An aspartate lying among the aromatic and aliphatic side chains of a strand surface is the most distinctive residue of this site on endoribonuclease YbeY from Cutibacterium acnes. All structures and outcomes here come from computational prediction, and real binding may differ.

Target sequence: MIDITNESGSPSNEEGLVGLATFALDRLRIHPSSELSIILVDEETMEAYHEKFMGLPGPTDVLSFPMDEMRAPGDDEDPPSGLLGDIVLCPTVTARQAAENGRTPDGEAEYLLIHGLLHLLGHDHAEPGEKRVMFRLNDEIIAAWDDHREQTGQR

Starting design, a 73-residue minibinder: MSEEERLEKLKEKVKKKNATAKDYLILARIFYKAGKPKELEAIMKQAFKEGNLSEKQRIFLEFLLDRIERRRQ

Predicted starting complex, target first:
Amino acid sequence: MIDITNESGSPSNEEGLVGLATFALDRLRIHPSSELSIILVDEETMEAYHEKFMGLPGPTDVLSFPMDEMRAPGDDEDPPSGLLGDIVLCPTVTARQAAENGRTPDGEAEYLLIHGLLHLLGHDHAEPGEKRVMFRLNDEIIAAWDDHREQTGQR
Amino acid sequence: MSEEERLEKLKEKVKKKNATAKDYLILARIFYKAGKPKELEAIMKQAFKEGNLSEKQRIFLEFLLDRIERRRQ
């Protein structure tokens, strides 16, 4: 069960983000009964969360708040189920970053959503090796999503 | 198991001091979804005292409380 709440005051492709999260969790072999919340906030709220919960000034692009410490299963394991946590995105920061990164605002929001999801599943980029794995996996999921949407006509 | 049955089972675990950190997080989320900030706050206090929470789990509970308080404003 994936829900999305838009508290940002800006329109976003909310159905697209839910679709991507659903696709990604299935690809990562997380049981479909698992719960995830996506929250879109304005820049002032994101700045407040970034300072309060991370101790850093200014807004950021994505924050993740894990609830369970869930991990993607091994090859011989059944898909785990549980409460993943919350991902917080800021459409204003996302749109600004999209221009810098050569993506559309929707494409950047999708990339950041998967980044936050991988954090909830215990991926990290503090070490260079972990960084390469995490970014490669993010790129692979986004590429697979783009292919999926072309085959199904979901845009 | 119905959400009501789940809630009662978790409340029983808390009363018996048999609740895990995960049990506290599930209770907190149930109270959050129900819009019950006083119950959420009470469960957080007990979780901080008895739940053996990781830092990430404490941050998640504080985040939920902040969000429910923002909705009341």

That aspartate is the target's Asp86. The binder's fourth helix covers the neighbouring hydrophobic patch, formed by the target's Ile39, Tyr49, Phe53, Phe65 and Val88, while its second helix meets the target's Glu35 and the loops bearing Met67, Asp68 and Leu83. Every substitution is made in the binder, on the best version so far, called the working design.

## Trial 1: Arg29Phe/Phe60Leu

Arg29 forms salt bridges with the target's Glu35 and Asp86, hydrogen-bonds to Ser37 and lies against Met67; Phe60 rests on the target's Phe65 and Met67. The variant is predicted to bind far less avidly than the working design. No reliable binding mode emerges. Lost charge pairing, a smaller hydrophobic side chain, or both could be responsible.

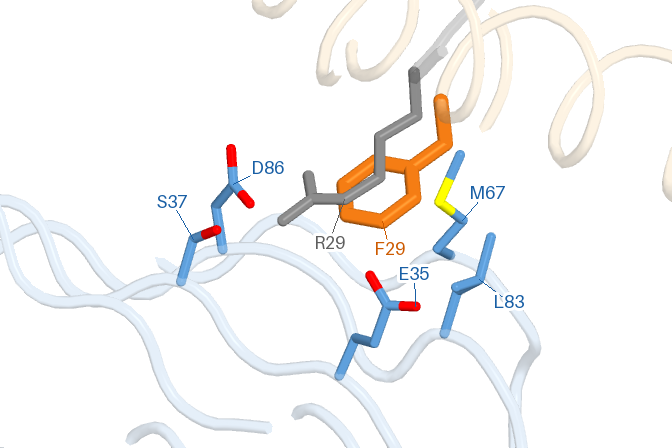
Arg29Phe near the target's Glu35, Ser37 and Asp86, with the old side chain gray, the new one orange and target residues blue. These views use one predicted model apiece and draw its polar contacts as dashes; the text follows the consensus of the predictions, so the two can differ.

## Trial 2: Ile59Ala/Asp66Gln

Ile59 contacts the target's Phe53 and Phe65, and Asp66 pairs with its Lys52. When both substitutions go in, predicted affinity falls. The binder cannot be placed with confidence, and the effects of less hydrophobic bulk and a missing charge cannot be separated.

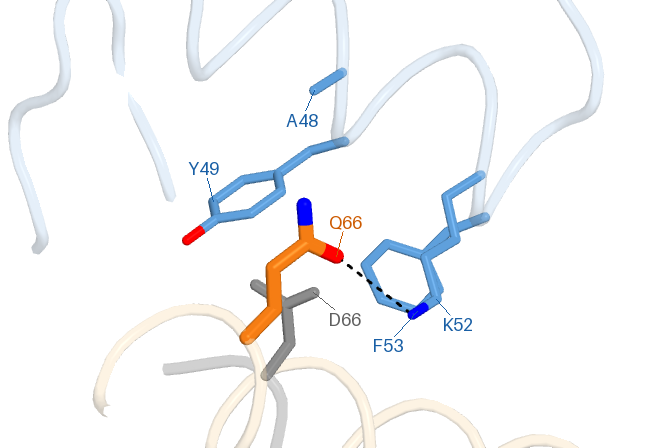
Asp66Gln beside the target's Tyr49, Lys52 and Phe53.

## Trial 3: Phe63Met

Phe63 sits centrally, against the target's Ile39, Tyr49, Phe53, Phe65, Asp86 and Val88. Methionine here compromises the computed affinity and leaves the placement uncertain. A flexible chain probably fills this broad hollow less well than a flat ring.

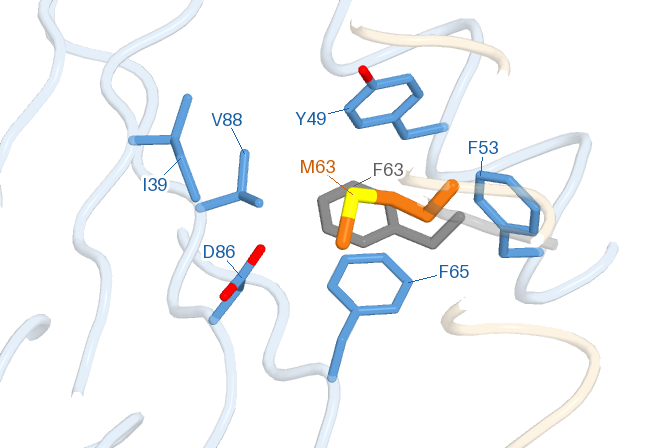
Phe63Met among the target's Tyr49, Phe53, Phe65 and Val88.

## Trial 4: Leu53Ile

The binder's Leu53 lies in a loop, without lasting contact with the target. Following the substitution, the modelled complex is about equally stable. Isoleucine also stays clear of the interface, and the starting sequence remains the working design.

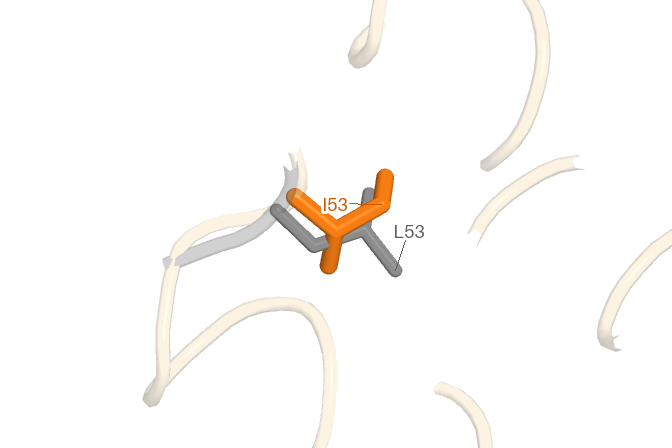
Leu53Ile, with no target residue near enough to show.

## Trial 5: Arg70Leu

Arg70 lies along the target's helical Thr45 and Tyr49. The Arg70Leu variant is expected to bind less avidly than the working design. Leucine only grazes Tyr49, suggesting that arginine's reach matters. Elsewhere, the binder's Asp66 settles against the target's Lys52, while its Lys56 leaves the target's Pro66.

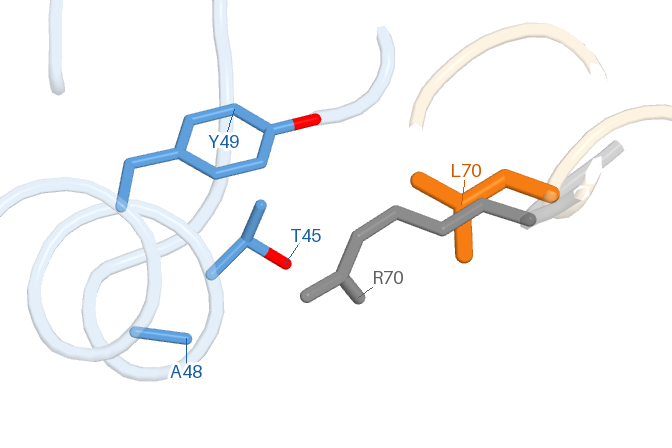
Arg70Leu by the target's Thr45, Ala48 and Tyr49.

## Trial 6: Leu25Ala/Phe63Ile

Leu25 touches the target's Met67, and Phe63 occupies the central hollow. With both replaced, expected affinity drops, and no dependable arrangement of the complex appears. This fits a need for a ring at position 63, although the shortened residue 25 may contribute.

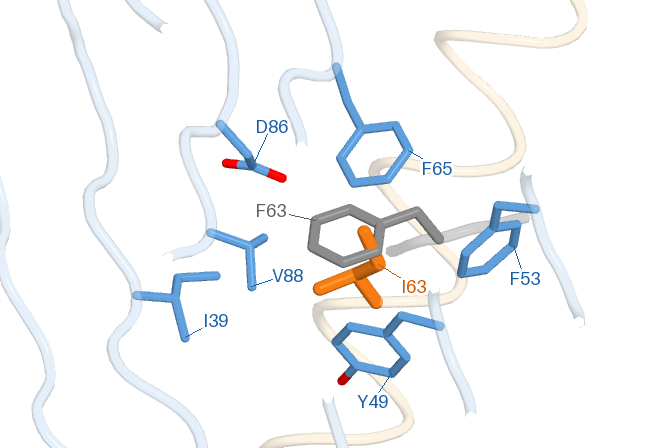
Phe63Ile facing the target's Ile39, Tyr49, Phe53 and Phe65.

## Trial 7: Phe63Tyr

Phe63 meets the target's Asp86 as well as the hydrophobic patch, but has no polar group to offer it. Tyrosine gives an improved predicted affinity and enters the working design. The ring keeps its neighbours except Ile39, and the hydroxyl hydrogen-bonds to Asp86, plausibly satisfying a carboxylate that binding partly covers. The binder's Lys33 also gains a salt bridge with the target's Asp3, though its Ile59 loses the target's Phe53.

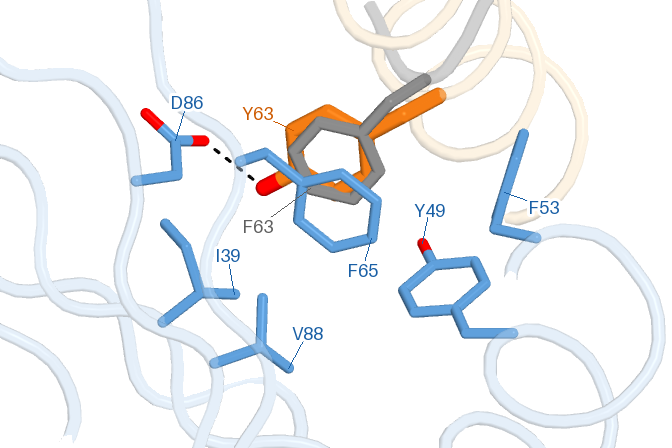
Phe63Tyr with the target's Tyr49, Phe53, Phe65 and Asp86.

## Trial 8: Leu25Glu/Tyr32Arg

Leu25 rests on the target's Met67, and Tyr32 hydrogen-bonds to its Glu7. After these substitutions, the complex is predicted to be less stable. Glu25 keeps Met67 but brings a negative charge close to the target's Asp68. Arg32 engages the target's Ser37 and Asp86, while the binder's Arg29 loses Ser37 and its Lys22 and Ile26 lose the target's Leu83. Repulsion and competition between the arginines are both plausible costs.

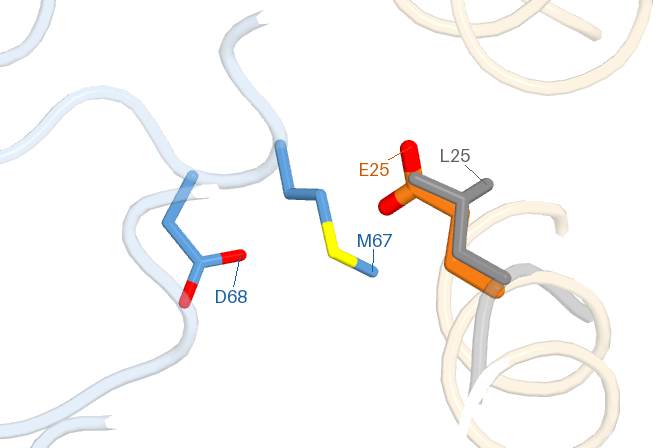
Leu25Glu next to the target's Met67 and Asp68.

## Trial 9: Tyr63Phe/Arg70Phe

Tyr63 holds the hydrogen bond to the target's Asp86, while Arg70 now only brushes the target's Thr45, Ala48 and Tyr49. This variant is predicted to bind much less avidly than the working design. The hydrogen bond disappears, Phe70 lies against the target's Glu7, and the binder's Arg29 loses its pairing with the target's Glu35. Trial 7 suggests that the missing hydroxyl explains part of the decline.

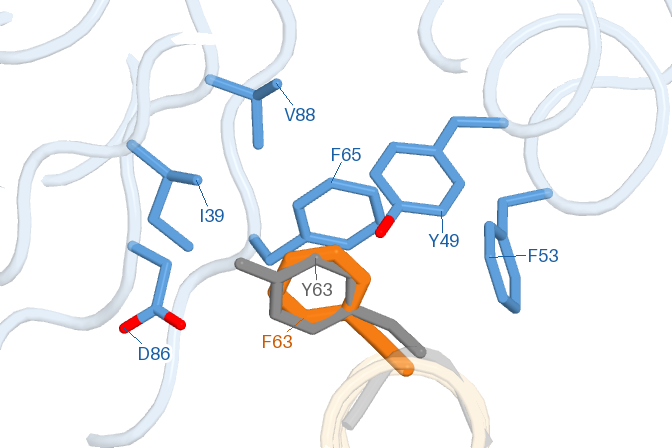
Tyr63Phe amid the target's Ile39, Tyr49, Phe65 and Asp86.

## Trial 10: Arg29Lys/Asp66Leu

Arg29 spans the target's Glu35, Ser37, Met67 and Asp86; Asp66 touches its Tyr49 and pairs with its Lys52. With both substitutions, predicted affinity rises, and both are carried forward. Lys29 keeps all those partners except Glu35. Leu66 trades the salt bridge for packing against Tyr49, Lys52 and Phe53, and the binder's Arg70 finds the target's Glu44. Better cover of the aromatic helix face may help, but neither substitution is tested alone.

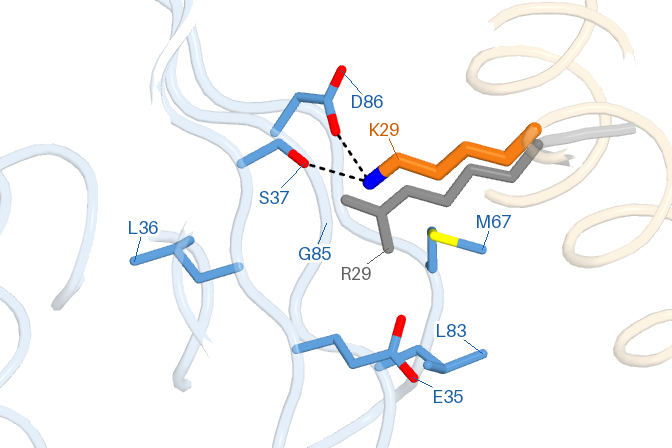
Arg29Lys near the target's Glu35, Ser37, Met67 and Asp86.

## Trial 11: Leu25Met

Leu25 still leans on the target's Met67. Introduced here, methionine leaves the computed affinity roughly conserved and is not kept. It makes the same contact, so extra length seems to offer little, and the binder's Lys22 loses some packing against the target's Asp68.

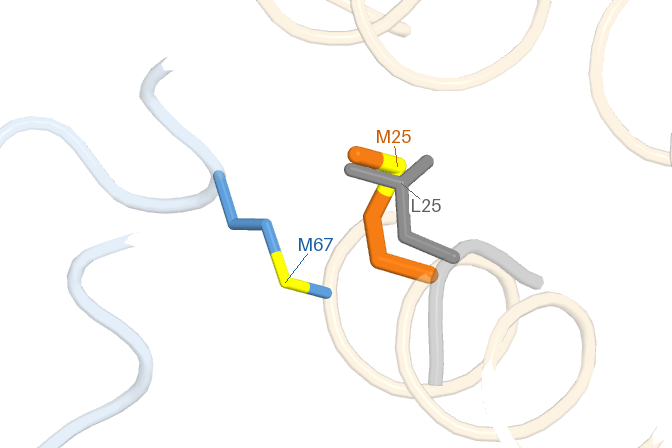
Leu25Met against the target's Met67.

## Trial 12: Lys22Arg

Lys22 lies against the target's Asp68 and Leu83, forming a salt bridge with the former. Following Lys22Arg, the modelled complex is more stable, and arginine joins the working design. Its partners are unchanged, so the contacts do not explain the gain, though a guanidinium group may pair better with the carboxylate.

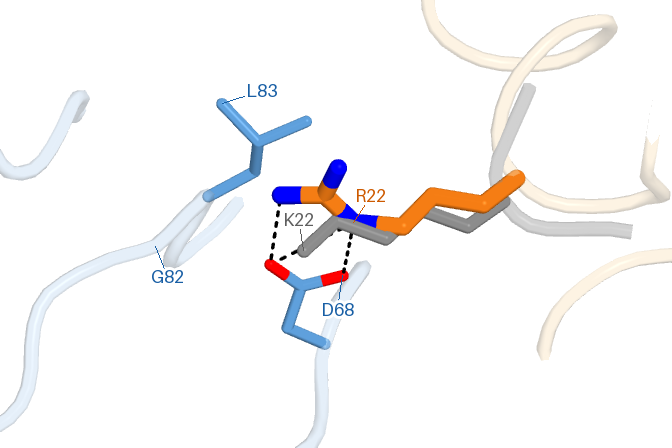
Lys22Arg beside the target's Asp68, Gly82 and Leu83.

## Trial 13: Leu25Val/Ile30Leu

Leu25 contacts the target's Met67, whereas Ile30 has no persistent partner on the target. The variant is predicted to bind more avidly than the working design and replaces it. Val25 still reaches Met67, Leu30 stays off the interface, and the binder's Arg70 slips from the target's Ala48. These contacts neither explain the improvement nor assign it to one substitution.

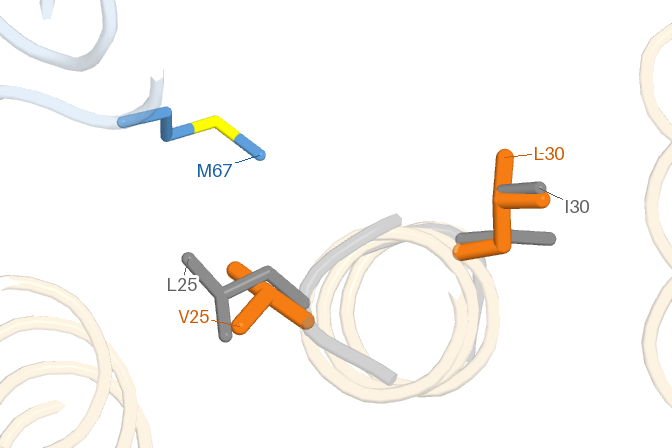
Leu25Val/Ile30Leu, shown with the target's Met67.

## Trial 14: Ile26Glu

Ile26 packs against Leu83 in a target loop. When glutamate takes its place, expected affinity falls sharply. Glu26 finds no stable partner and the binder shifts: its Arg22 and Arg6 lose salt bridges to the target's Asp68 and Glu35, and its Lys29 picks up Asp68. The hydrophobic contact probably anchors this helix, a role that a carboxylate fills poorly.

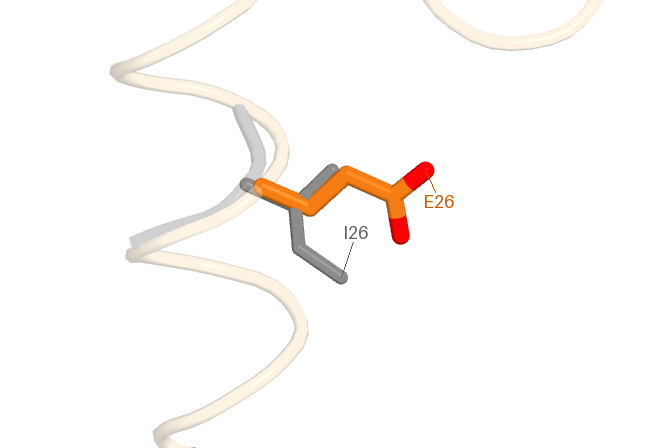
Ile26Glu, with the old binder overlaid on the new pose and no target residue within range.

## Trial 15: Met44Ala

Met44, in the binder's third helix, makes no sustained contact with the target. Alanine gives an improved predicted affinity and is retained. It does not engage the target either, so any benefit is presumably indirect, perhaps through the packing of the binder's own helices.

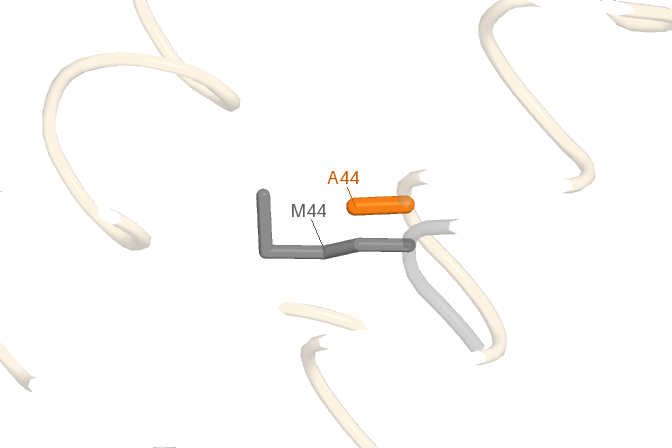
Met44Ala, too far from the target for its residues to appear.

## Trial 16: Phe60Tyr/Glu62Asp

Phe60 lies on the target's Phe65, Met67 and Asp86, and Glu62 touches its Phe53. Following these substitutions, the complex is predicted to be about as stable, and neither is adopted. The contacts persist, and Tyr60 adds a hydrogen bond to Asp86. That carboxylate may already be well served, or the shorter Asp62 may offset a gain.

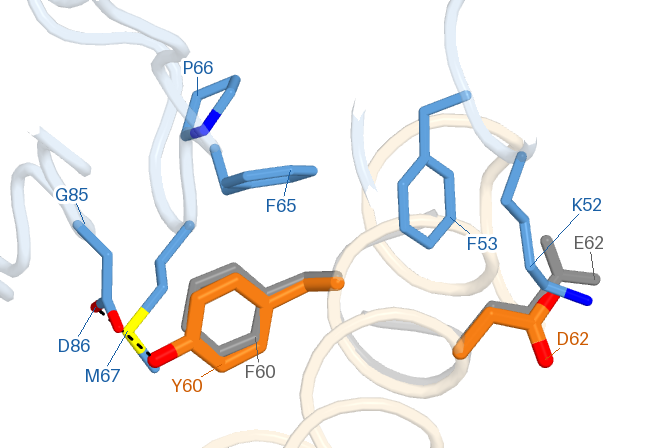
Phe60Tyr/Glu62Asp with the target's Phe53, Phe65, Met67 and Asp86.

## Trial 17: Ile59Lys/Tyr63Met

Ile59 covers the target's Phe53 and Phe65, while Tyr63 fills the hollow and bonds to its Asp86. The variant is expected to bind far less avidly than the working design. Lys59 loses Phe65, and Met63 loses both Val88 and the hydrogen bond. Methionine also fares poorly in trial 3, and a charge beside the aromatic patch may add to the cost.

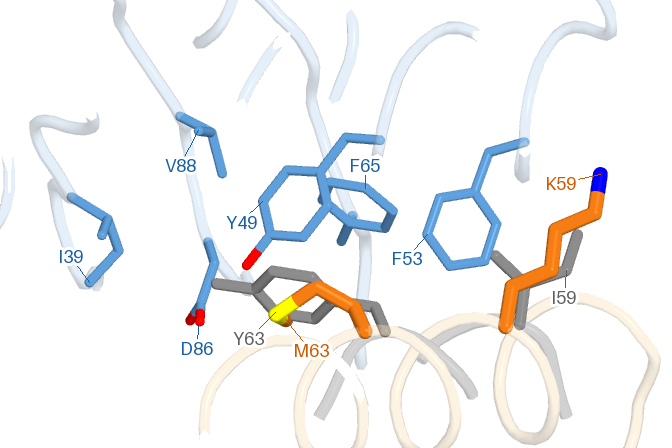
Tyr63Met/Ile59Lys by the target's Phe53, Phe65, Asp86 and Val88.

## What the target wants

The best design overall comes from trial 15 and carries Lys22Arg/Leu25Val/Arg29Lys/Ile30Leu/Met44Ala/Phe63Tyr/Asp66Leu. Its interface is modelled with confidence, and it is predicted to bind far better than the start.

Final sequence: MSEEERLEKLKEKVKKKNATARDYVILAKLFYKAGKPKELEAIAKQAFKEGNLSEKQRIFLEYLLLRIERRRQ

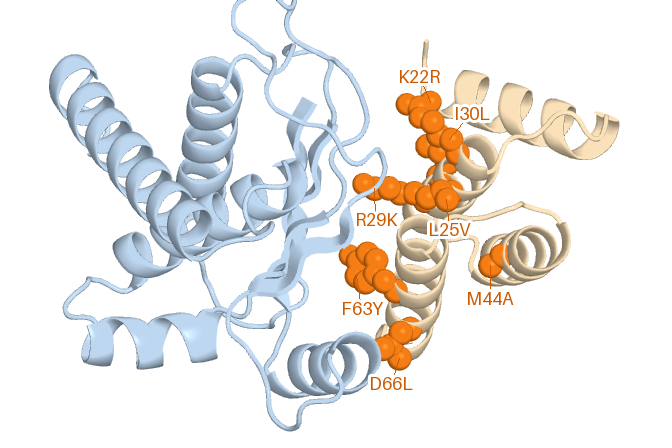
The final complex, with the target pale blue, the binder pale orange and side chains that differ from the start as orange spheres.

The predictions favor tyrosine at binder position 63, with its ring in the hydrophobic hollow and its hydroxyl on the target's Asp86. They favor hydrophobic support around it, from Ile59, an aromatic residue at 60 and Leu66, although these positions are tested only in pairs. On the second helix, the binder's Ile26 should cover the target's Leu83, and a modest nonpolar residue such as Val25 should meet the target's Met67.

Positive charges suit the acidic surroundings: the binder's Arg22 faces the target's Asp68, Lys29 faces Asp86, and Arg70 reaches Glu44. Away from the interface, Ala44 in the binder is worth keeping. The predictions argue against nonaromatic residues at 63, glutamate at 26 and leucine at 70, and more tentatively against an acid at 25, hydrophobic replacement of the charge at 29, and a small or charged residue at 59.